# Substitutions in a minibinder against an AlpA family regulator

The target was an AlpA family phage regulatory protein from Escherichia coli: MKNINPKFINLAQLIELTNISRSTIYRLLHTDPLFPRPFKLRGGNRLYWNIDEVNDYLSSQVKAYA

The starting design was an 84-residue minibinder: MKKFLEMSEEEIEEYLSSYSEPSLDPKAMEMLLLIGAEFFDTEEEMRKVLRENGLKGIYRVAKKEIGEKEAVEVFADLLEIVNN

Predicted starting complex, target first:
């Protein structure tokens, strides 16, 4: 069975999940220490994010502005 | 005052030719390494391109992979860091 809610997401999935543009994601990685850090799987060069960390970040942003 | 987003493709490549690894500060280099992780198998591979072709080389790879519009936007942000 294919995983339709993966624990690790790539950059394209991160953009889709958050509606944050690629360039803004790179900027947040540089400027916001709270923005989730990507990682690579062993031997690969693809960037992944832990979806739980992304969701935690998004939740914190909603509360900060609400 | 630099208007990177207003440059023609030829002007962009000429401008980026003036940047090489020795001229990038550590914050700019950190962001470049992050950008490069999307396109290169290893940091060493990216650094080889940077050494041989300068920032222009990395830009050309990015443009091929994600398109000119996104590559220009990403590199405009990188250059903002360089100029801070």
């Amino acid at each position: 069975m294919k995983n339709i809610n993966p624990k690790f997401i790539n950059l394209a999935q991160l953009i889709e999940l958050t509606n944050i543009s690629r360039s803004t994601i790179y900027r947040l990685l540089h400027t916001d220490p709270l923005f989730p850090r990507p990682f690579k799987l062993r031997g690969g060069n693809r960037l992944y994010w832990n979806i739980d960390e992304v969701n935690d970040y998004l939740s914190s942003q909603v509360k900060a502005y609400a | 005052m630099k208007k990177f987003l207003e440059m023609s493709e030829e002007e962009i490549e000429e401008y980026l030719s003036s940047y090489s690894e020795p001229s990038l500060d550590p914050k700019a280099m950190e962001m470049l390494l992050l950008i490069g992780a999307e396109f290169f198998d290893t940091e060493e591979e990216m650094r080889k391109v940077l050494r041989e072709n300068g920032l222009k080389g990395i830009y050309r790879v990015a443009k091929k992979e994600i398109g000119e519009k996104e590559a220009v936007e990403v590199f405009a942000d990188l250059l903002e860091i360089v100029n801070n």

The site on the target comprised Leu11, Arg22, Ser23, Tyr26, Arg27, Leu29 and His30 in helices, and Pro38, Lys40, Asn45, Arg46 and Leu47 in loops. All structures and changes in binding came from computation, not experiment. Each mutant was built on and compared with the best design so far, called the reference. Residues below belong to the binder unless assigned to the target.

1. With T42S, D77V and E80D, predicted affinity rose sharply. The starting design could not be placed reliably on the target, but now Val77 in helix 5 lay against target Ser23, Tyr26 and Arg27. Ser42 only grazed target Asn45 and Asp80 had no steady partner, so replacing a charge with a nonpolar group at 77 probably mattered most, although it was not tested alone. This mutant became the reference.

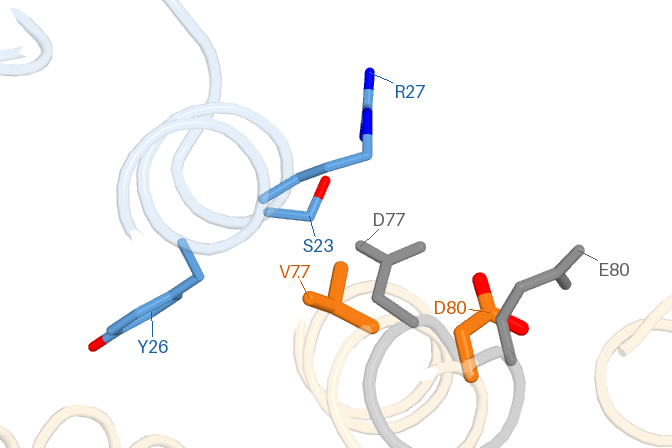
D77V and E80D, with old side chains in gray, new ones in orange, and target Ser23, Tyr26 and Arg27 in blue. These views use one predicted model apiece and draw its polar contacts as dashes; the discussion ignores those that don't recur across predictions.

2. The L34D, I35E and A37L mutant came out far behind in the prediction. In helix 2, Leu34 had rested on target Tyr26 and Leu29, Ile35 on target Tyr26, and Ala37 on target Leu47. No dependable binding arrangement remained, plausibly because carboxylates are costly to bury against such nonpolar surfaces.

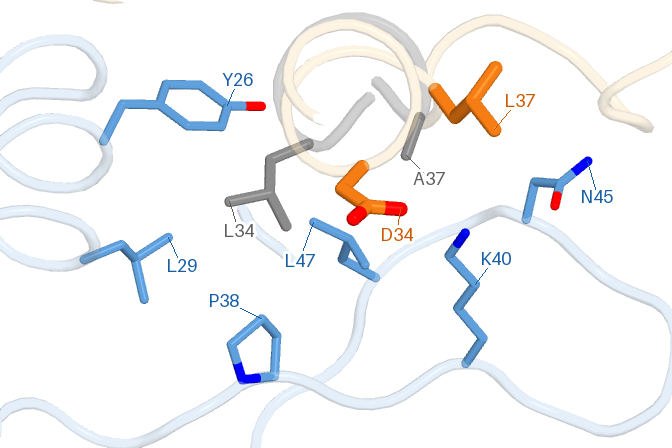
L34D and A37L with target Tyr26, Leu29 and Leu47.

3. S42Q with I81H underperformed greatly in silico. Loop residue 42 lost its faint contact with target Asn45, while His81 in helix 5 met target His30 as isoleucine had. A polar ring may suit that spot less well, but the contacts hardly explained so large a drop.

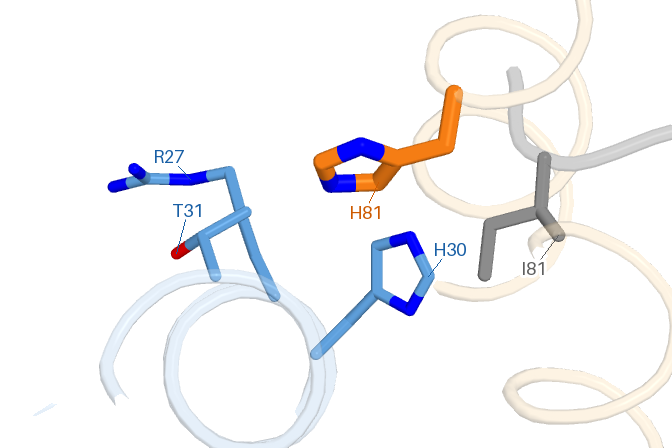
I81H with target Arg27, His30 and Thr31.

4. After M31A, E38D and E70D, predicted affinity fell steeply. Ala31 no longer reached target Tyr26 and His30. Asp38 kept a backbone hydrogen bond to target Arg46, but lost the packing with target Leu11, the salt bridge to target Arg22 and the hydrogen bond to target Tyr26. Asp70 also lost its bridge to that arginine. Shorter side chains apparently lacked the necessary reach, and new contacts from Ala37 and Asp80 did not compensate.

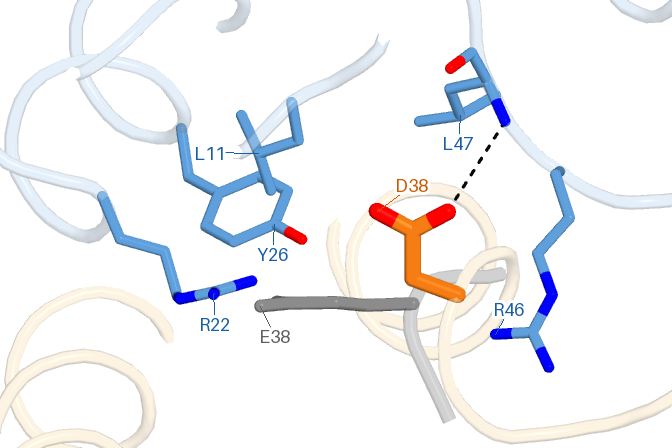
E38D with target Leu11, Arg22, Tyr26 and Arg46.

5. The mutant carrying I35M, D80E and I81L was predicted to bind worse. Met35 and Leu81 kept their respective target partners, Tyr26 and His30, and Glu80 gained a salt bridge to target Arg27. However, Leu34 came away from target Tyr26 and Leu29, which may have outweighed the new charge pair.

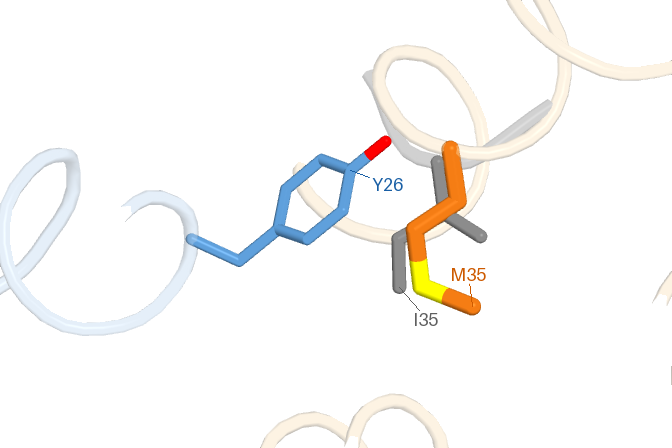
I35M beside target Tyr26.

6. Combining M31Y, L34I and E38D put the design far behind in the prediction. The complex no longer had a well-defined geometry. All three original residues had touched target Tyr26, so a bulkier ring, an earlier branch and a shorter acid may together have spoiled the fit of helix 2.

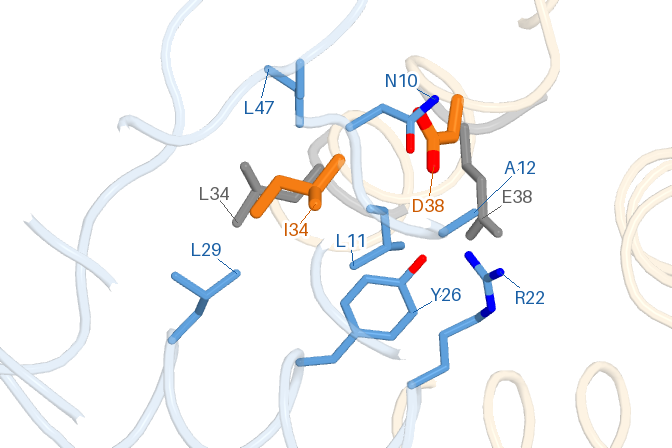
E38D and L34I with target Leu11, Arg22, Tyr26 and Leu29.

7. L34E, I35F and F39Y lowered predicted affinity considerably. Glu34 traded packing against target Tyr26 and Leu29 for a salt bridge to target Arg37. Phe35 stayed on target Tyr26 and added a backbone hydrogen bond to it, but Glu38 lost its own bond to that tyrosine, and Tyr39 remained marginal. The new polar contacts seemed poor replacements for those lost.

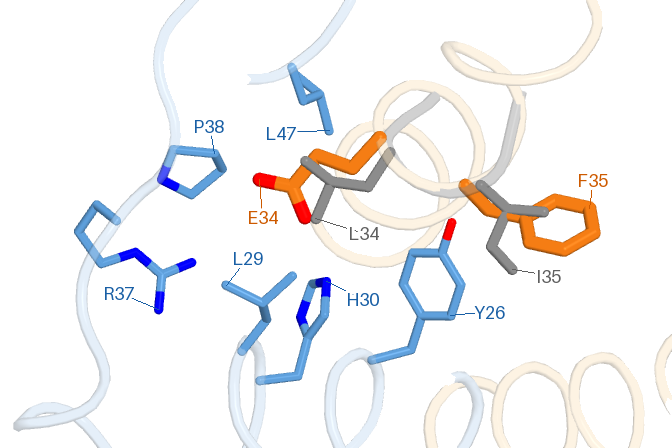
L34E and I35F with target Tyr26, Leu29 and Arg37.

8. The K56A, E68L and N84Q mutant outperformed the reference in silico. These positions, in helix 4, helix 5 and the chain's end, made no stable target contact before or after, so the interface offered no explanation. The substitutions were carried forward in the new reference.

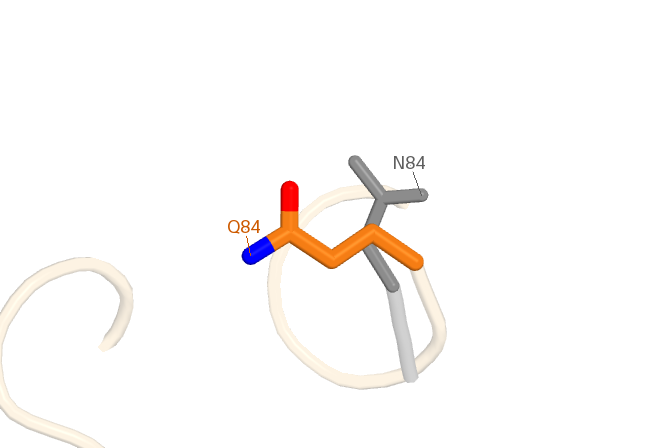
N84Q, with no target residue near enough to draw.

9. With M31L and G36L, the design was predicted to bind much worse. Leu31 held target Tyr26 but lost target His30, and Glu38 stopped packing against target Arg22. Leu36 only brushed target Asn45, as glycine had, so its bulk earned no new contact and may have disturbed the seating of helix 2.

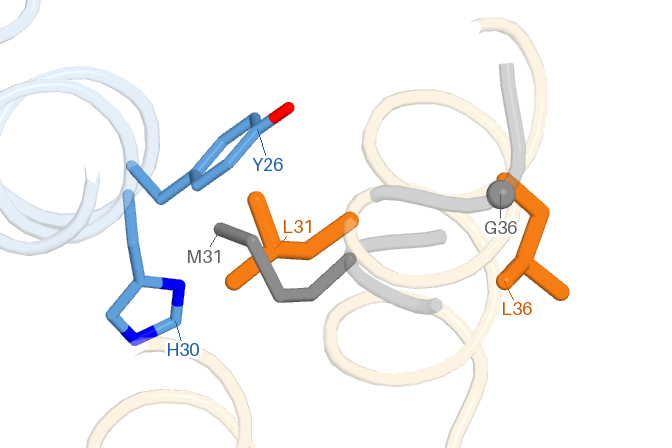
M31L and G36L with target Tyr26 and His30.

10. Pairing I35M with V77F caused a large fall in predicted affinity. Met35 still touched target Tyr26. Phe77 retained target Tyr26 and Arg27 but exchanged target Ser23 for His30, suggesting that the ring was too large to sit where valine had.

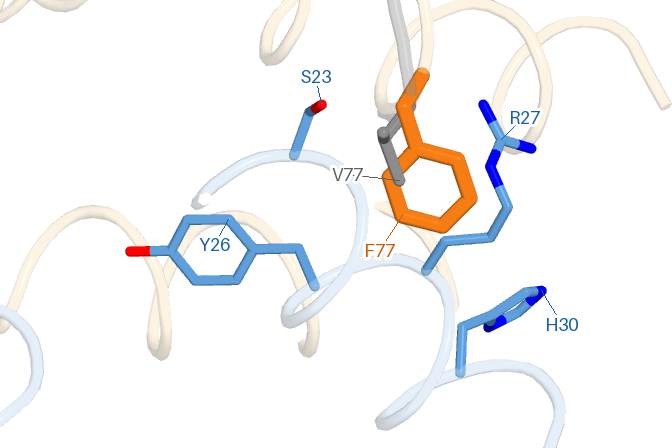
V77F with target Ser23, Tyr26, Arg27 and His30.

11. L34I, I35W and S42N together underperformed by a wide margin in silico. Ile34 merely skimmed target Leu29, Pro38 and Leu47, and Glu38 lost its packing against target Arg22. Trp35 remained on target Tyr26, while Asn42 stayed peripheral. Since isoleucine is as nonpolar as leucine, the looser contact at 34 pointed to shape, either its own or that of the neighboring tryptophan.

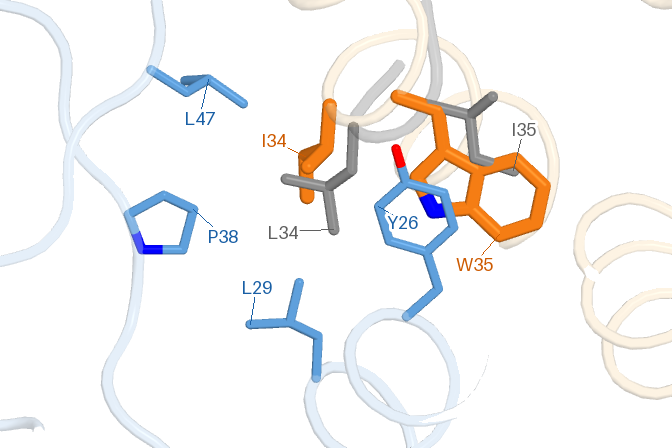
L34I and I35W with target Tyr26, Leu29, Pro38 and Leu47.

12. The E70W, E73S and D80W mutant finished well behind in the prediction. In this reference, Glu70 and Asp80 formed salt bridges with target Arg22 and Arg27, respectively, and both bridges vanished. Trp80 spread over target Arg27, His30 and Thr31, but Leu34 left target Tyr26 and Val74 left target Ser23. Stripping acids from helix 5 probably made it a poorer match for the arginines.

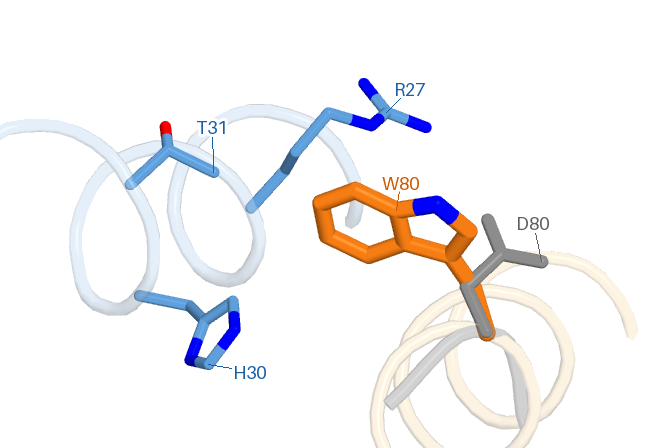
D80W with target Arg27, His30 and Thr31.

13. I66V, V74M and V77D sent predicted affinity sharply down. Ile66 in helix 4 had leaned on target Arg22, and Val74 on target Arg22, Ser23 and Tyr26, a helical turn from Val77. The mutant could not be positioned with confidence, like the starting design, which shared Asp77. That charge was a likely cause, though the other substitutions could have contributed.

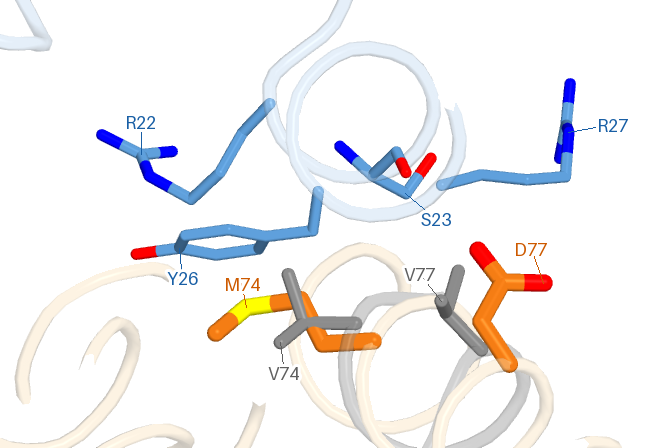
V74M and V77D with target Arg22, Ser23, Tyr26 and Arg27.

14. With L34F, E73P and V77L, the design underperformed in silico. Phe34 kept leucine's partners and added target Pro38 and Leu47, whereas Leu77 lost target Ser23. Proline lacks the backbone NH used in helical hydrogen bonds, so strain in helix 5 may also have offset the broader packing.

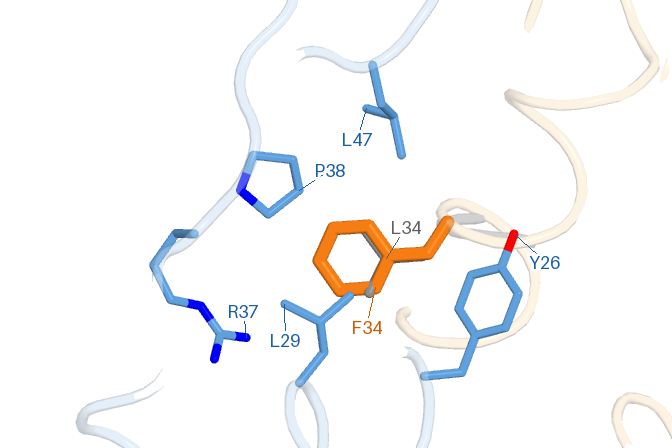
L34F with target Tyr26, Leu29, Pro38 and Leu47.

15. The M31K and V77D mutant was predicted to bind far worse. Charges replaced nonpolar side chains that had both lain against target Tyr26, and no reliable complex emerged. This again fitted a penalty for burying aspartate at 77, although the effect of Lys31 could not be separated.

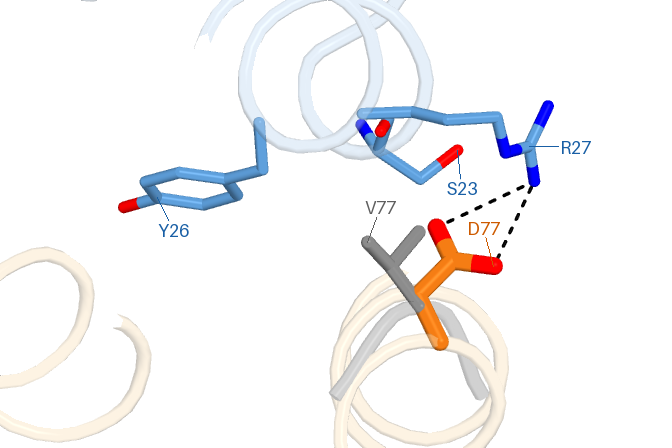
V77D with target Ser23, Tyr26 and Arg27.

16. I35M plus I66F came out far behind in the prediction. Both residues kept their partners, but Leu34 lost target Tyr26 and Leu29, and Glu38 no longer lay against target Arg22. The new side chains may have preserved their own contacts while displacing those of their neighbors.

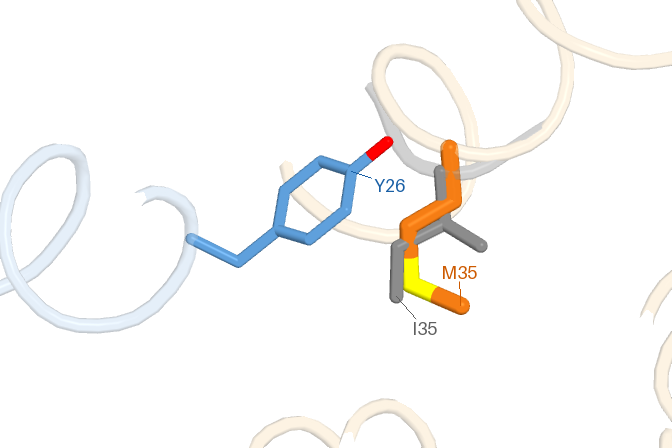
I35M next to target Tyr26.

17. On introducing I12R and P26K, predicted affinity rose. Neither position, in helices 1 and 2 respectively, steadily touched the target before or after. Elsewhere, Glu70 gained packing against target Arg22 and Leu34 lost target Tyr26, so the benefit was presumably indirect. This mutant became the reference.

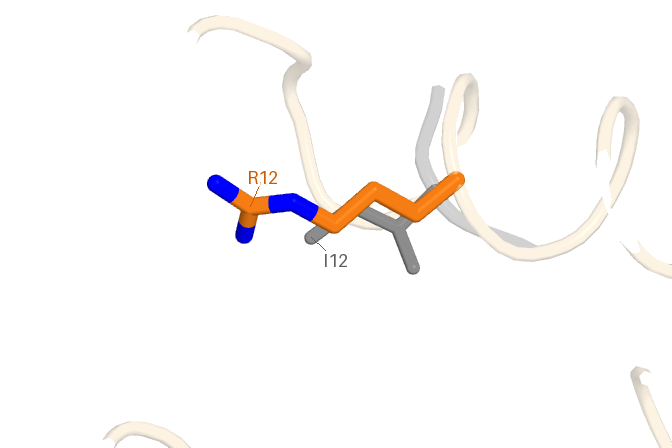
I12R, with no target residue close enough to show.

18. E10K, M31L and I81V left predicted affinity about level. Lys10 in helix 1 had no stable target contact, Val81 stayed on target His30, and Leu31 kept only target Tyr26. The tolerance of M31L here suggested, without proving it, that G36L had been the larger problem in mutant 9. The reference was retained.

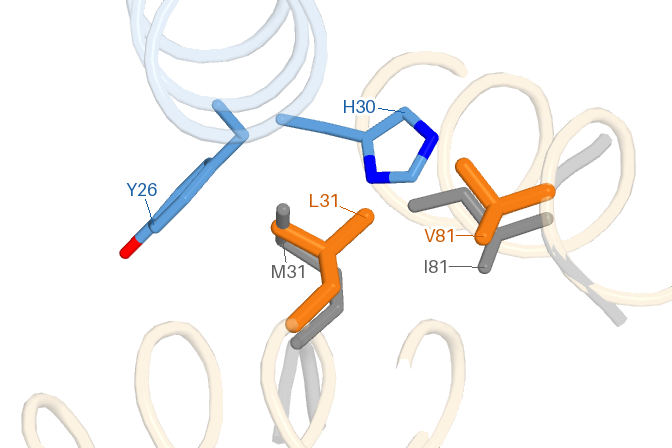
M31L and I81V with target Tyr26 and His30.

The best design was mutant 17, which carried I12R, P26K, T42S, K56A, E68L, D77V, E80D and N84Q. It had a confidently modelled interface and was predicted to bind far better than the start.

Its sequence was: MKKFLEMSEEEREEYLSSYSEPSLDKKAMEMLLLIGAEFFDSEEEMRKVLRENGLAGIYRVAKKEIGLKEAVEVFAVLLDIVNQ

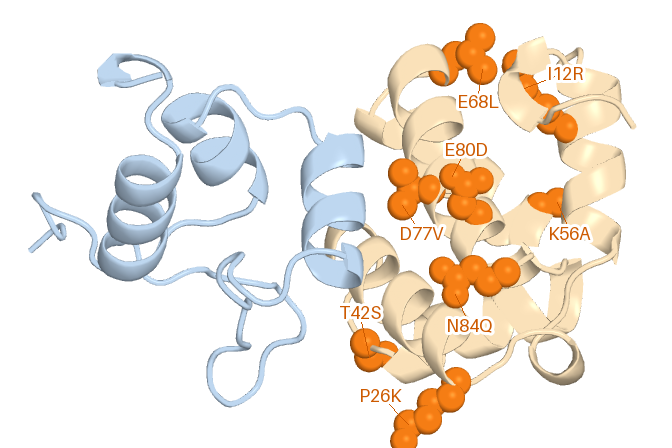
The final complex, with the target in pale blue, the binder in pale orange, and side chains that differ from the start as orange spheres.

For this target, the predictions favored moderately sized nonpolar side chains around target Tyr26 and its neighbors. In helix 2, Met31 and Ile35 met that ring, Leu34 covered target Leu29 and Leu47, and Ala37 also touched target Leu47. In helix 5, compact valines at 74 and 77 fitted against target Ser23 and Tyr26. Ile81 met target His30, where valine also appeared acceptable.

Around this patch, the predictions favored acids facing the target's basic residues. Glu38 and Glu70 paired with target Arg22, which Ile66 also contacted, while Asp80 paired with target Arg27 and Glu43 with target Lys40. Glutamate's length seemed useful at 70 and especially at 38, which also reached target Leu11 and Tyr26. The backbone of Phe40 added a hydrogen bond to target Asn45.

The predictions disfavored mutants that put charges at 31, 34, 35 or 77, shortened the acids at 38 and 70, or added aromatic bulk at the interface, even when new contacts formed. Because substitutions always came in groups, these preferences for individual positions remained inferences.